The target is the biotin carboxyl carrier protein subunit of acetyl-CoA carboxylase from Acetobacteraceae.

Target sequence: MPHDDNTLADVLTTLVPLMRQHGMASCDVPVGEGQLKLELHPPRIAEAVPHTAPVLAEPATIDALSPEMGIFAEAVVEEGLRVPQNAILGFVEVGPLRLALEAPVAGTVMLCLVPVGSAVGYHQPVFSLQPD

Starting binder sequence: DKLPFKLKSKKGTNIEYHGYLEVDDDGNLYLYMTIYDDDGELDDVTVRFSYNIKDKKELRRIRRSRRFMRRFFRKFFENFFPDFEFEFEDD

Here is the predicted structure of the unmutated complex.
């Protein structure tokens, strides 16, 4: 890259699209006298486990997202359970608060993507649902 | 000793940076933030930036005075994120 006045904002705006275009998930580069590490969070569910069934079409799924950065403290549903929209699937703890993680649509719980007790980010997928 | 902050775009884009910063005893500044860019290419990117404060007098001032720490970081963010408005969230 040519040498210009590089703010962190400029570096981020330049690097992130390039990383996405080239399929890079992370990058660790010096910026000025500091070190910048970027981690892109593409949908990682596609990397999880190949299904043994023939791949004619993947079923459409919708992820239930964590409402805040915190600890995924409890799952109250199991794989295969049918839930209505807004059903509580589990809880995320943020300091003294315990926030409900709710189903975005009515559907069937397919997978729990994060182990209980794990740190989760804002809008990180936690459950995969197959909508009705 | 985490110090939460937000950066909001001055130019009317949807880009925001939310995170926190900390400085350790060795003068390493750690910046952890997530980019929010609703429907944009930068959405949901985790950023970790580290920087060593080489001036030990400055490091001591920052560690002993919240006022100096806030002033140092405001200048830091103005230099690295000039098109963003910086706010500490613990005020």
């Amino acid at each position: 890259m040519p040498h210009d006045d590089n703010t962190l904002a400029d570096v981020l705006t330049t690097l992130v699209p390039l990383m996405r275009q080239h399929g890079m998930a992370s990058c660790d580069v010096p910026v000025g006298e500091g070190q910048l590490k970027l981690e892109l969070h593409p949908p990682r569910i596609a990397e999880a486990v190949p299904h043994t069934a023939p791949v004619l079409a993947e079923p459409a799924t919708i992820d239930a997202l964590s409402p805040e950065m915190g600890i995924f403290a409890e799952a109250v549903v199991e794989e295969g359970l049918r839930v209505p929209q807004n059903a509580i699937l589990g809880f995320v703890e943020v300091g003294p608060l315990r926030l409900a993680l709710e189903a975005p649509v009515a559907g069937t719980v397919m997978l729990c993507l994060v182990p209980v007790g794990s740190a989760v980010g804002y809008h990180q997928p936690v459950f995969s649902l197959q909508p009705d | 000793d985490k110090l939460p902050f937000k950066l909001k775009s001055k130019k009317g884009t949807n880009i925001e940076y939310h995170g926190y910063l900390e400085v350790d005893d060795d003068g390493n500044l750690y910046l952890y933030m997530t980019i929010y860019d609703d429907d944009g290419e930068l959405d949901d990117v985790t950023v970790r930036f580290s920087y060593n404060i080489k001036d030990k007098k400055e490091l001591r001032r920052i560690r002993r005075s919240r006022r100096f720490m806030r002033r140092f970081f405001r200048k830091f963010f103005e230099n690295f994120f000039p098109d963003f408005e910086f706010e500490f969230e613990d005020d």

All structures and binding effects described here are computed predictions, not measurements.

What does Val47Ala, in the binder's fourth strand, do in the first trial?

Result: Predicted affinity is essentially unchanged. Ala47 only grazes target Leu12, Leu36, Lys37 and Leu38, and the starting binder has no reliable pose for comparison. The start remains the parent sequence, the best design so far.

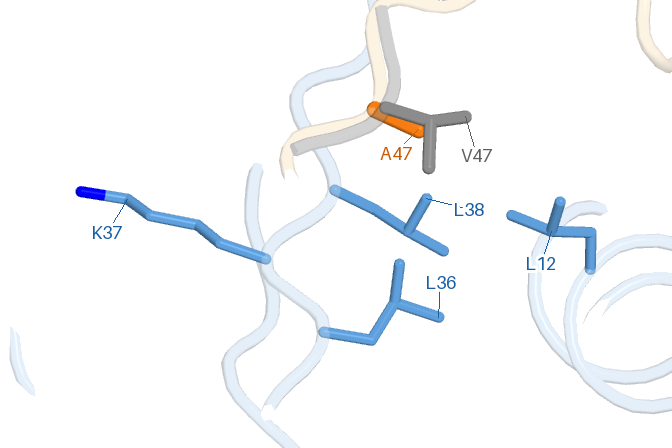
Val47Ala near target Leu12 and Leu36 to Leu38, with the old side chain gray, the new one orange and target residues blue. These views use one predicted model apiece and draw its polar contacts as dashes; only those that persist from model to model count as bonds in the text.

How does Asn79Leu+Phe80Ile+Phe81Tyr, around the end of the binder's second helix, fare?

Result: It ranks lower and is dropped. Neither version docks convincingly, so contacts cannot say why.

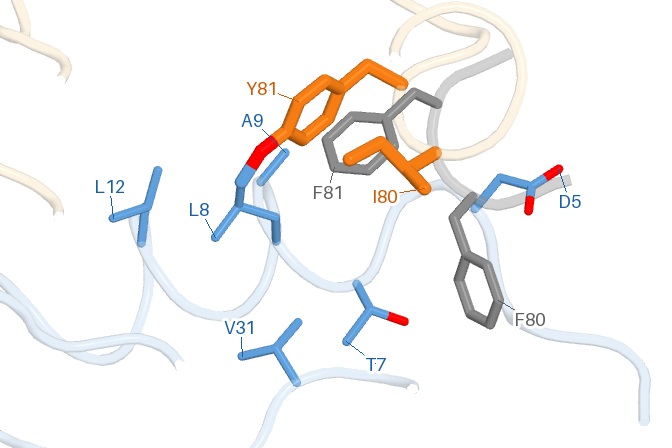
Phe80Ile and Phe81Tyr near target Leu8, Ala9 and Leu12.

What follows from Val47Glu+Ser50Ile in the fourth strand?

Result: The pair is computed to be unfavorable and is discarded. The pose remains too uncertain to interpret.

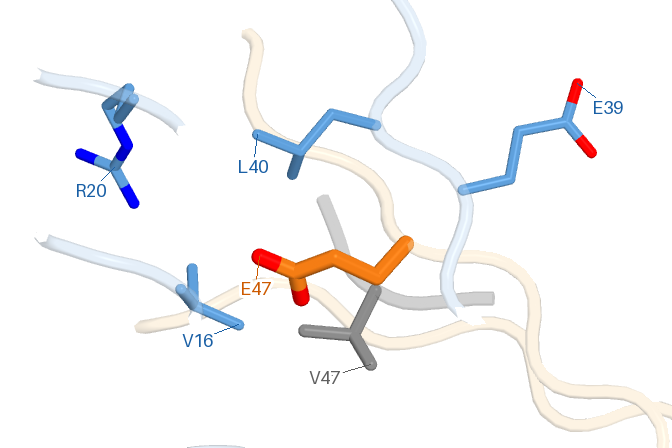
Val47Glu near target Val16, Arg20, Glu39 and Leu40, with the old binder overlaid on the new pose.

What about Arg48Glu+Asn52Pro in the same strand?

Result: Predicted affinity is higher, and this becomes the parent sequence. A defined pose emerges: binder Glu48 pairs backbone to backbone with target Lys37, and binder Pro52 rests against target Glu33. Reversing the charge beside a lysine may help the strands align, though neither replacement is tested alone.

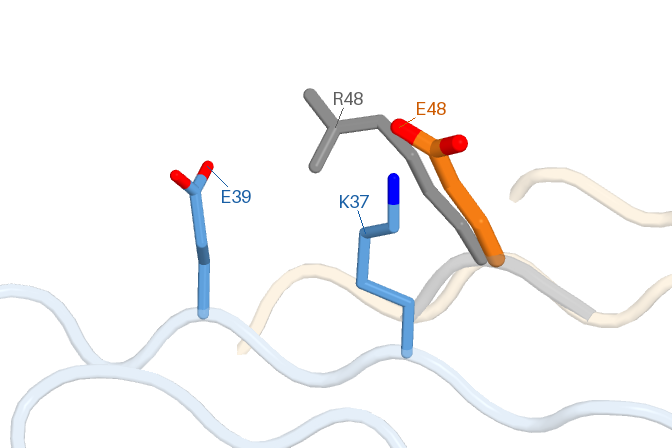
Arg48Glu near target Lys37 and Glu39.

How does Val45Gln+Glu48Leu+Phe80Leu, spanning that strand and the second helix, compare?

Result: It ranks far lower and is dropped, with no dependable pose left. Previously, binder Val45 touched target Val16 and Leu40, Glu48 paired with target Lys37, and Phe80 lay against target Leu8. Polar glutamine may suit a hydrophobic patch poorly, but any of the replacements could contribute.

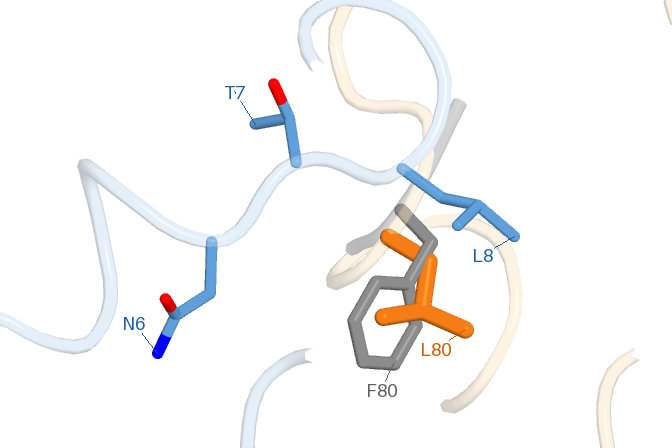
Phe80Leu near target Asn6, Thr7 and Leu8.

What happens with Glu41Phe+Pro52Leu+Phe81Leu, in two binder loops and the fourth strand?

Result: The combination is expected to reduce affinity and is not kept. Docking again becomes uncertain. The original residues all met the target: Glu41 at Pro17 and Arg20, Pro52 at Glu33, and Phe81 at Leu8 and Ala9.

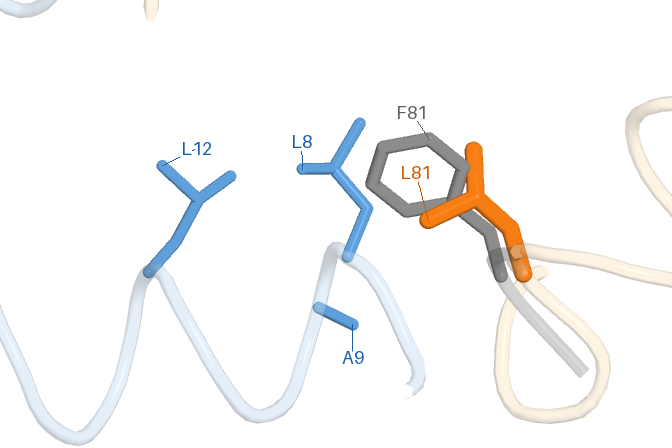
Phe81Leu near target Leu8, Ala9 and Leu12, with the variant overlaid on the earlier pose.

What is the effect of Asp44Asn, at the start of the fourth strand?

Result: This replacement is computed to be favorable and enters the parent sequence. Aspartate simply touched target His41. Asparagine adds backbone pairing with it, contacts target Arg44 and hydrogen-bonds to the backbone of target Pro42. The amide can donate a hydrogen bond where a carboxylate cannot, a likely reason for the gain. Binder Tyr36 and Asp38 also engage target Arg44, the latter through a salt bridge.

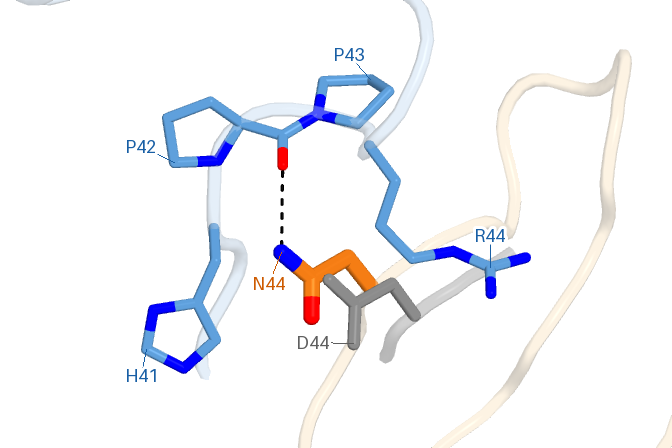
Asp44Asn near target His41 to Arg44.

How does Tyr36Phe, in the binder's third strand, perform?

Result: It ranks about level, so the parent sequence stands. Both rings lie against target Arg44, suggesting that the hydroxyl adds little.

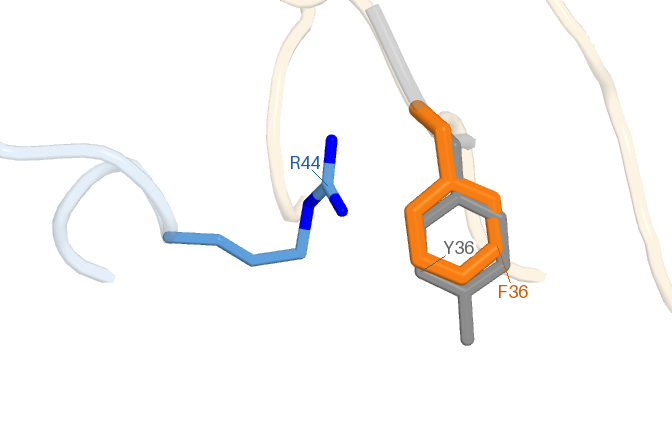
Tyr36Phe beside target Arg44.

What does Leu42Arg+Phe80Leu do to the binder loop before the fourth strand and to the second helix?

Result: Predicted affinity is lower, and the pair is dropped. Binder Leu42 sat against Thr13 and Val16 of the target's helix, whereas arginine only brushes target Pro43. Binder Leu80 still touches target Leu8 but lacks the earlier backbone hydrogen bonds. The binder moves, losing the Tyr36 and Asp38 contacts with target Arg44.

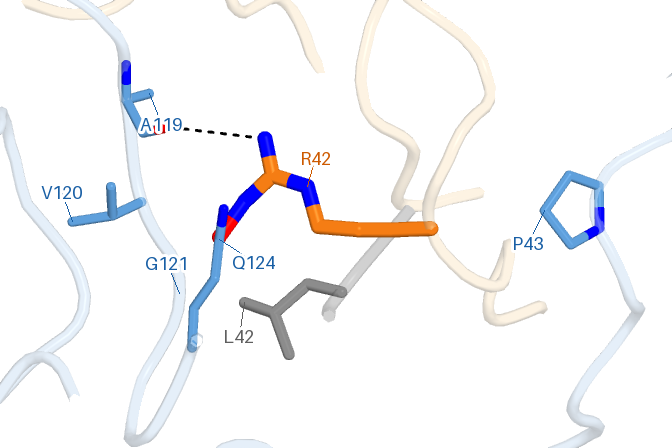
Leu42Arg near target Pro43 and Ala119 to Gly121, with the old binder overlaid on the new pose.

What about Leu42Pro by itself?

Result: It ranks lower and is set aside. Proline makes no lasting contact, and despite new contacts elsewhere, the shifted binder loses the same links to target Arg44. Leucine's hydrophobic reach toward target Thr13 and Val16 probably steadies this loop.

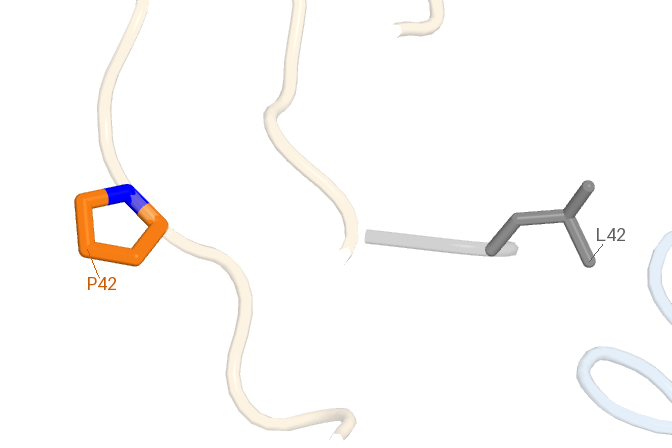
Leu42Pro, with the old binder overlaid on the new pose and no target residue close enough to draw.

How does Lys8His+Phe49Tyr+Phe80Glu, in the first strand, fourth strand and second helix, fare?

Result: It is expected to enhance affinity and becomes the parent sequence. Binder Tyr49 preserves the ring's contacts with target Leu8 and Gly34 to Leu36, while its hydroxyl bonds to the backbone of target Val31. Binder Glu80 hydrogen-bonds with target Thr7 to Ala9, where a helix begins and free backbone amides could welcome a carboxylate. Either might explain the gain. Binder position 8 stays off the interface, and the contacts of binder Tyr51 and Pro52 with target Glu33 disappear.

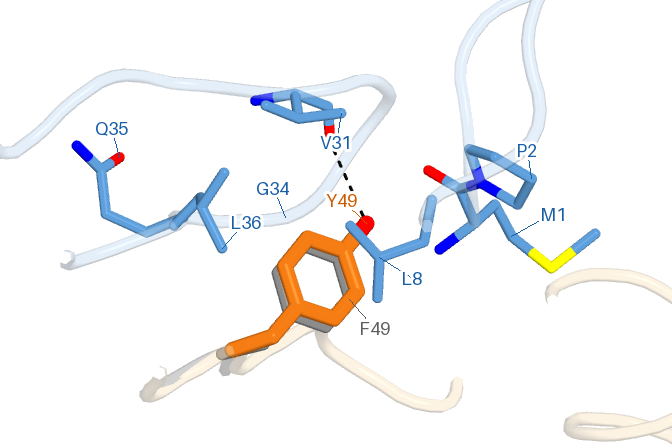
Phe49Tyr near target Leu8, Val31 and Gly34 to Leu36.

What follows from Glu16Gln+Asp43Thr+Arg66Ser, in the second strand, a loop and the second helix?

Result: The set is computed to be unfavorable and is discarded. Binder Asp43 formed a salt bridge with target Arg44 and a hydrogen bond to its backbone, while neutral threonine merely skims target Arg20. The other two positions have no regular target contact, making position 43 the likeliest cause.

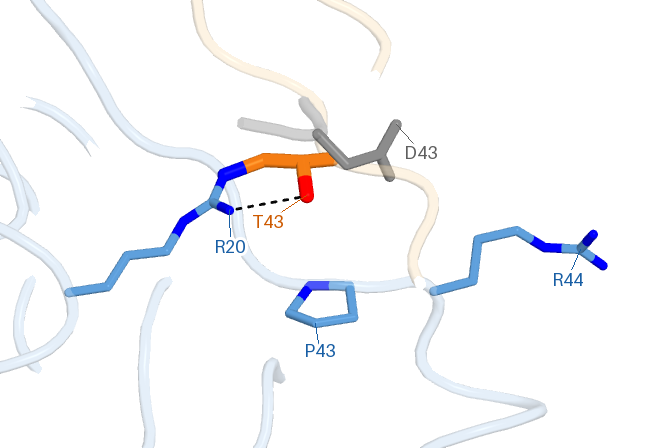
Asp43Thr near target Arg20, Pro43 and Arg44.

What happens when Asp1Gly+Pro4Ile+Tyr36Phe alters the binder's N-terminal region and third strand?

Result: Predicted affinity is higher, and all three replacements are carried forward. The contacts do not explain this: binder positions 1 and 4 have no consistent target partner, and Phe36 meets target Arg44 just as tyrosine did.

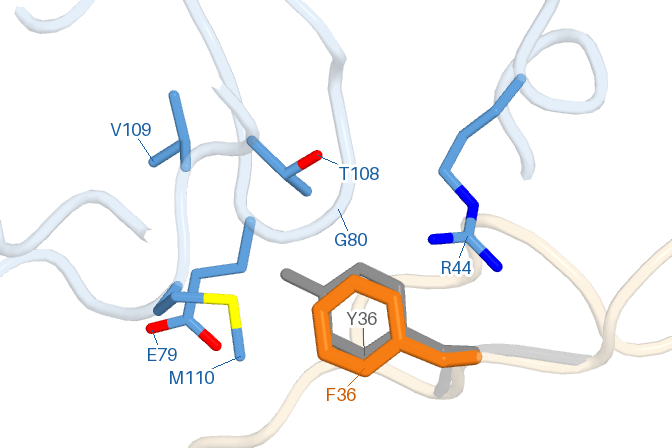
Tyr36Phe with target Arg44, Glu79, Gly80 and Thr108 to Met110, and the old binder overlaid on the new pose.

How does Phe36Leu+Leu42Lys+Pro82Ala, in the third strand and two loops, compare?

Result: It ranks lower and is dropped. The pose moves, and all three binder positions lose their target partners: Arg44 for position 36, Thr13, Val16 and Pro17 for position 42, and Thr7 for position 82. This fits a preference for leucine at 42 without isolating it.

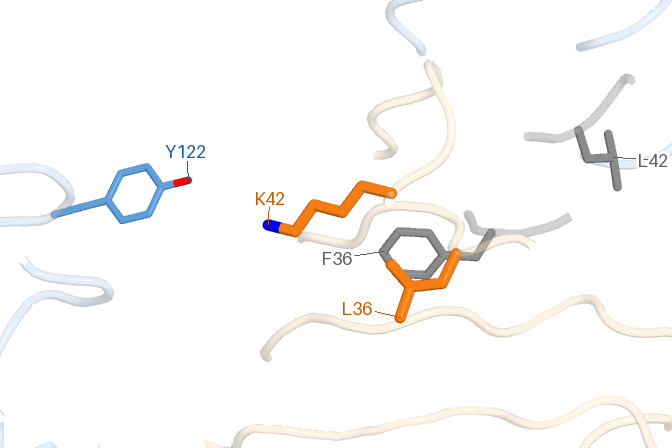
Leu42Lys and Phe36Leu with target Tyr122, and the old binder overlaid on the new pose.

What does Phe36Met+Asp38Glu+Val45Ile do across the third and fourth strands and their connecting loop?

Result: These replacements are expected to reduce affinity and are not kept. In a shifted pose, binder Met36 meets target Tyr122 instead of Arg44, and binder Glu38 lacks aspartate's salt bridge. Binder Ile45 retains valine's contacts with target Val16 and Leu40, so the losses around target Arg44 seem the likelier explanation.

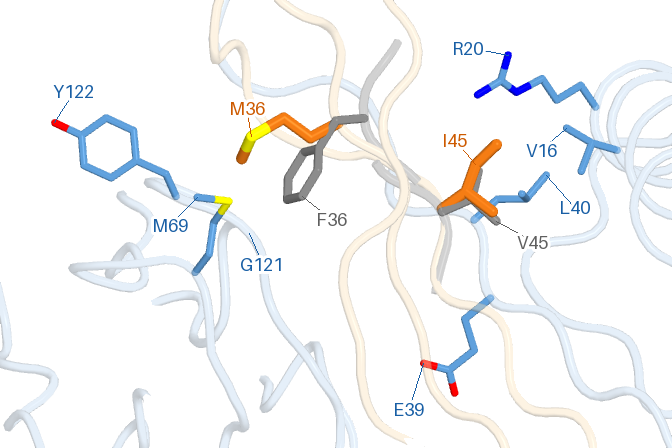
Val45Ile and Phe36Met with target Val16, Leu40 and Tyr122, and the old binder overlaid on the new pose.

What is the effect of Thr46Leu in the fourth strand?

Result: It is computed to be favorable and joins the parent sequence. Leucine keeps the backbone pairing with target Glu39 and trades a hydrogen bond to target His41 for side-chain contact with Glu39, His41, Met69, Gly70 and Ala119. The binder repositions, bringing its Tyr20 to target Tyr122 and its Thr34 to target Ala119. The added nonpolar burial apparently outweighs losing binder Asp38's salt bridge.

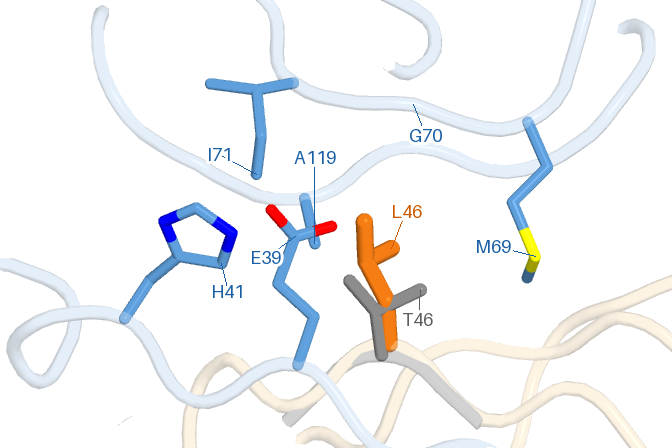
Thr46Leu near target Glu39, His41, Met69, Gly70 and Ala119, with the old binder overlaid on the new pose.

How does the loop replacement Asp43Thr perform alone?

Result: Predicted affinity is lower, and the parent sequence is retained. Threonine keeps a backbone hydrogen bond to target Arg20 but loses target Pro43 and Arg44. As the pose changes, binder Phe36 and Asn44 also lose their packing against that arginine, suggesting that aspartate's charge helps organize this region.

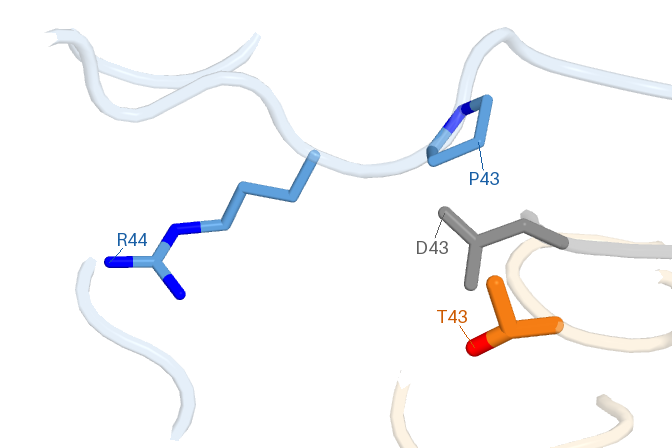
Asp43Thr near target Pro43 and Arg44.

The best design is the parent sequence that gained Thr46Leu. It ranks far higher than the start and has a confidently predicted interface.

Final binder sequence: GKLIFKLHSKKGTNIEYHGYLEVDDDGNLYLYMTIFDDDGELDNVLVEYSYPIKDKKELRRIRRSRRFMRRFFRKFFENEFPDFEFEFEDD

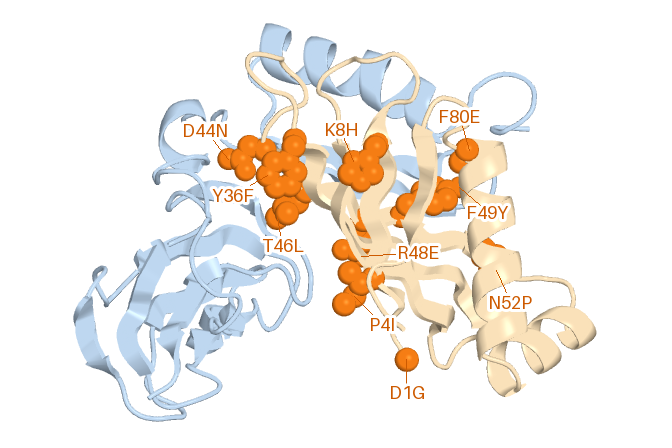
The final complex, with the target pale blue, the binder pale orange and side chains that differ from the start as orange spheres.

The predictions favor a binder strand that pairs with target Gln35, Lys37, Glu39 and His41 through binder positions 50, 48, 46 and 44. Single replacements give the clearest support to an amide at 44, leucine at 46 toward target Met69 and Ala119, aspartate at 43 facing target Arg44, and leucine at 42 against the target's helix. Binder Val45, Val47 and Phe81 supply further hydrophobic contact with that helix, and an aromatic ring at 36 suits target Arg44. Binder Glu48, Tyr49 and Glu80 also look suitable, although each arrived with other replacements.

The predictions disfavor proline at binder position 42 and threonine at 43. With less certainty, because the changes came in groups, they also argue against a positive charge at 42, glutamine at 45 and removing the ring at 36.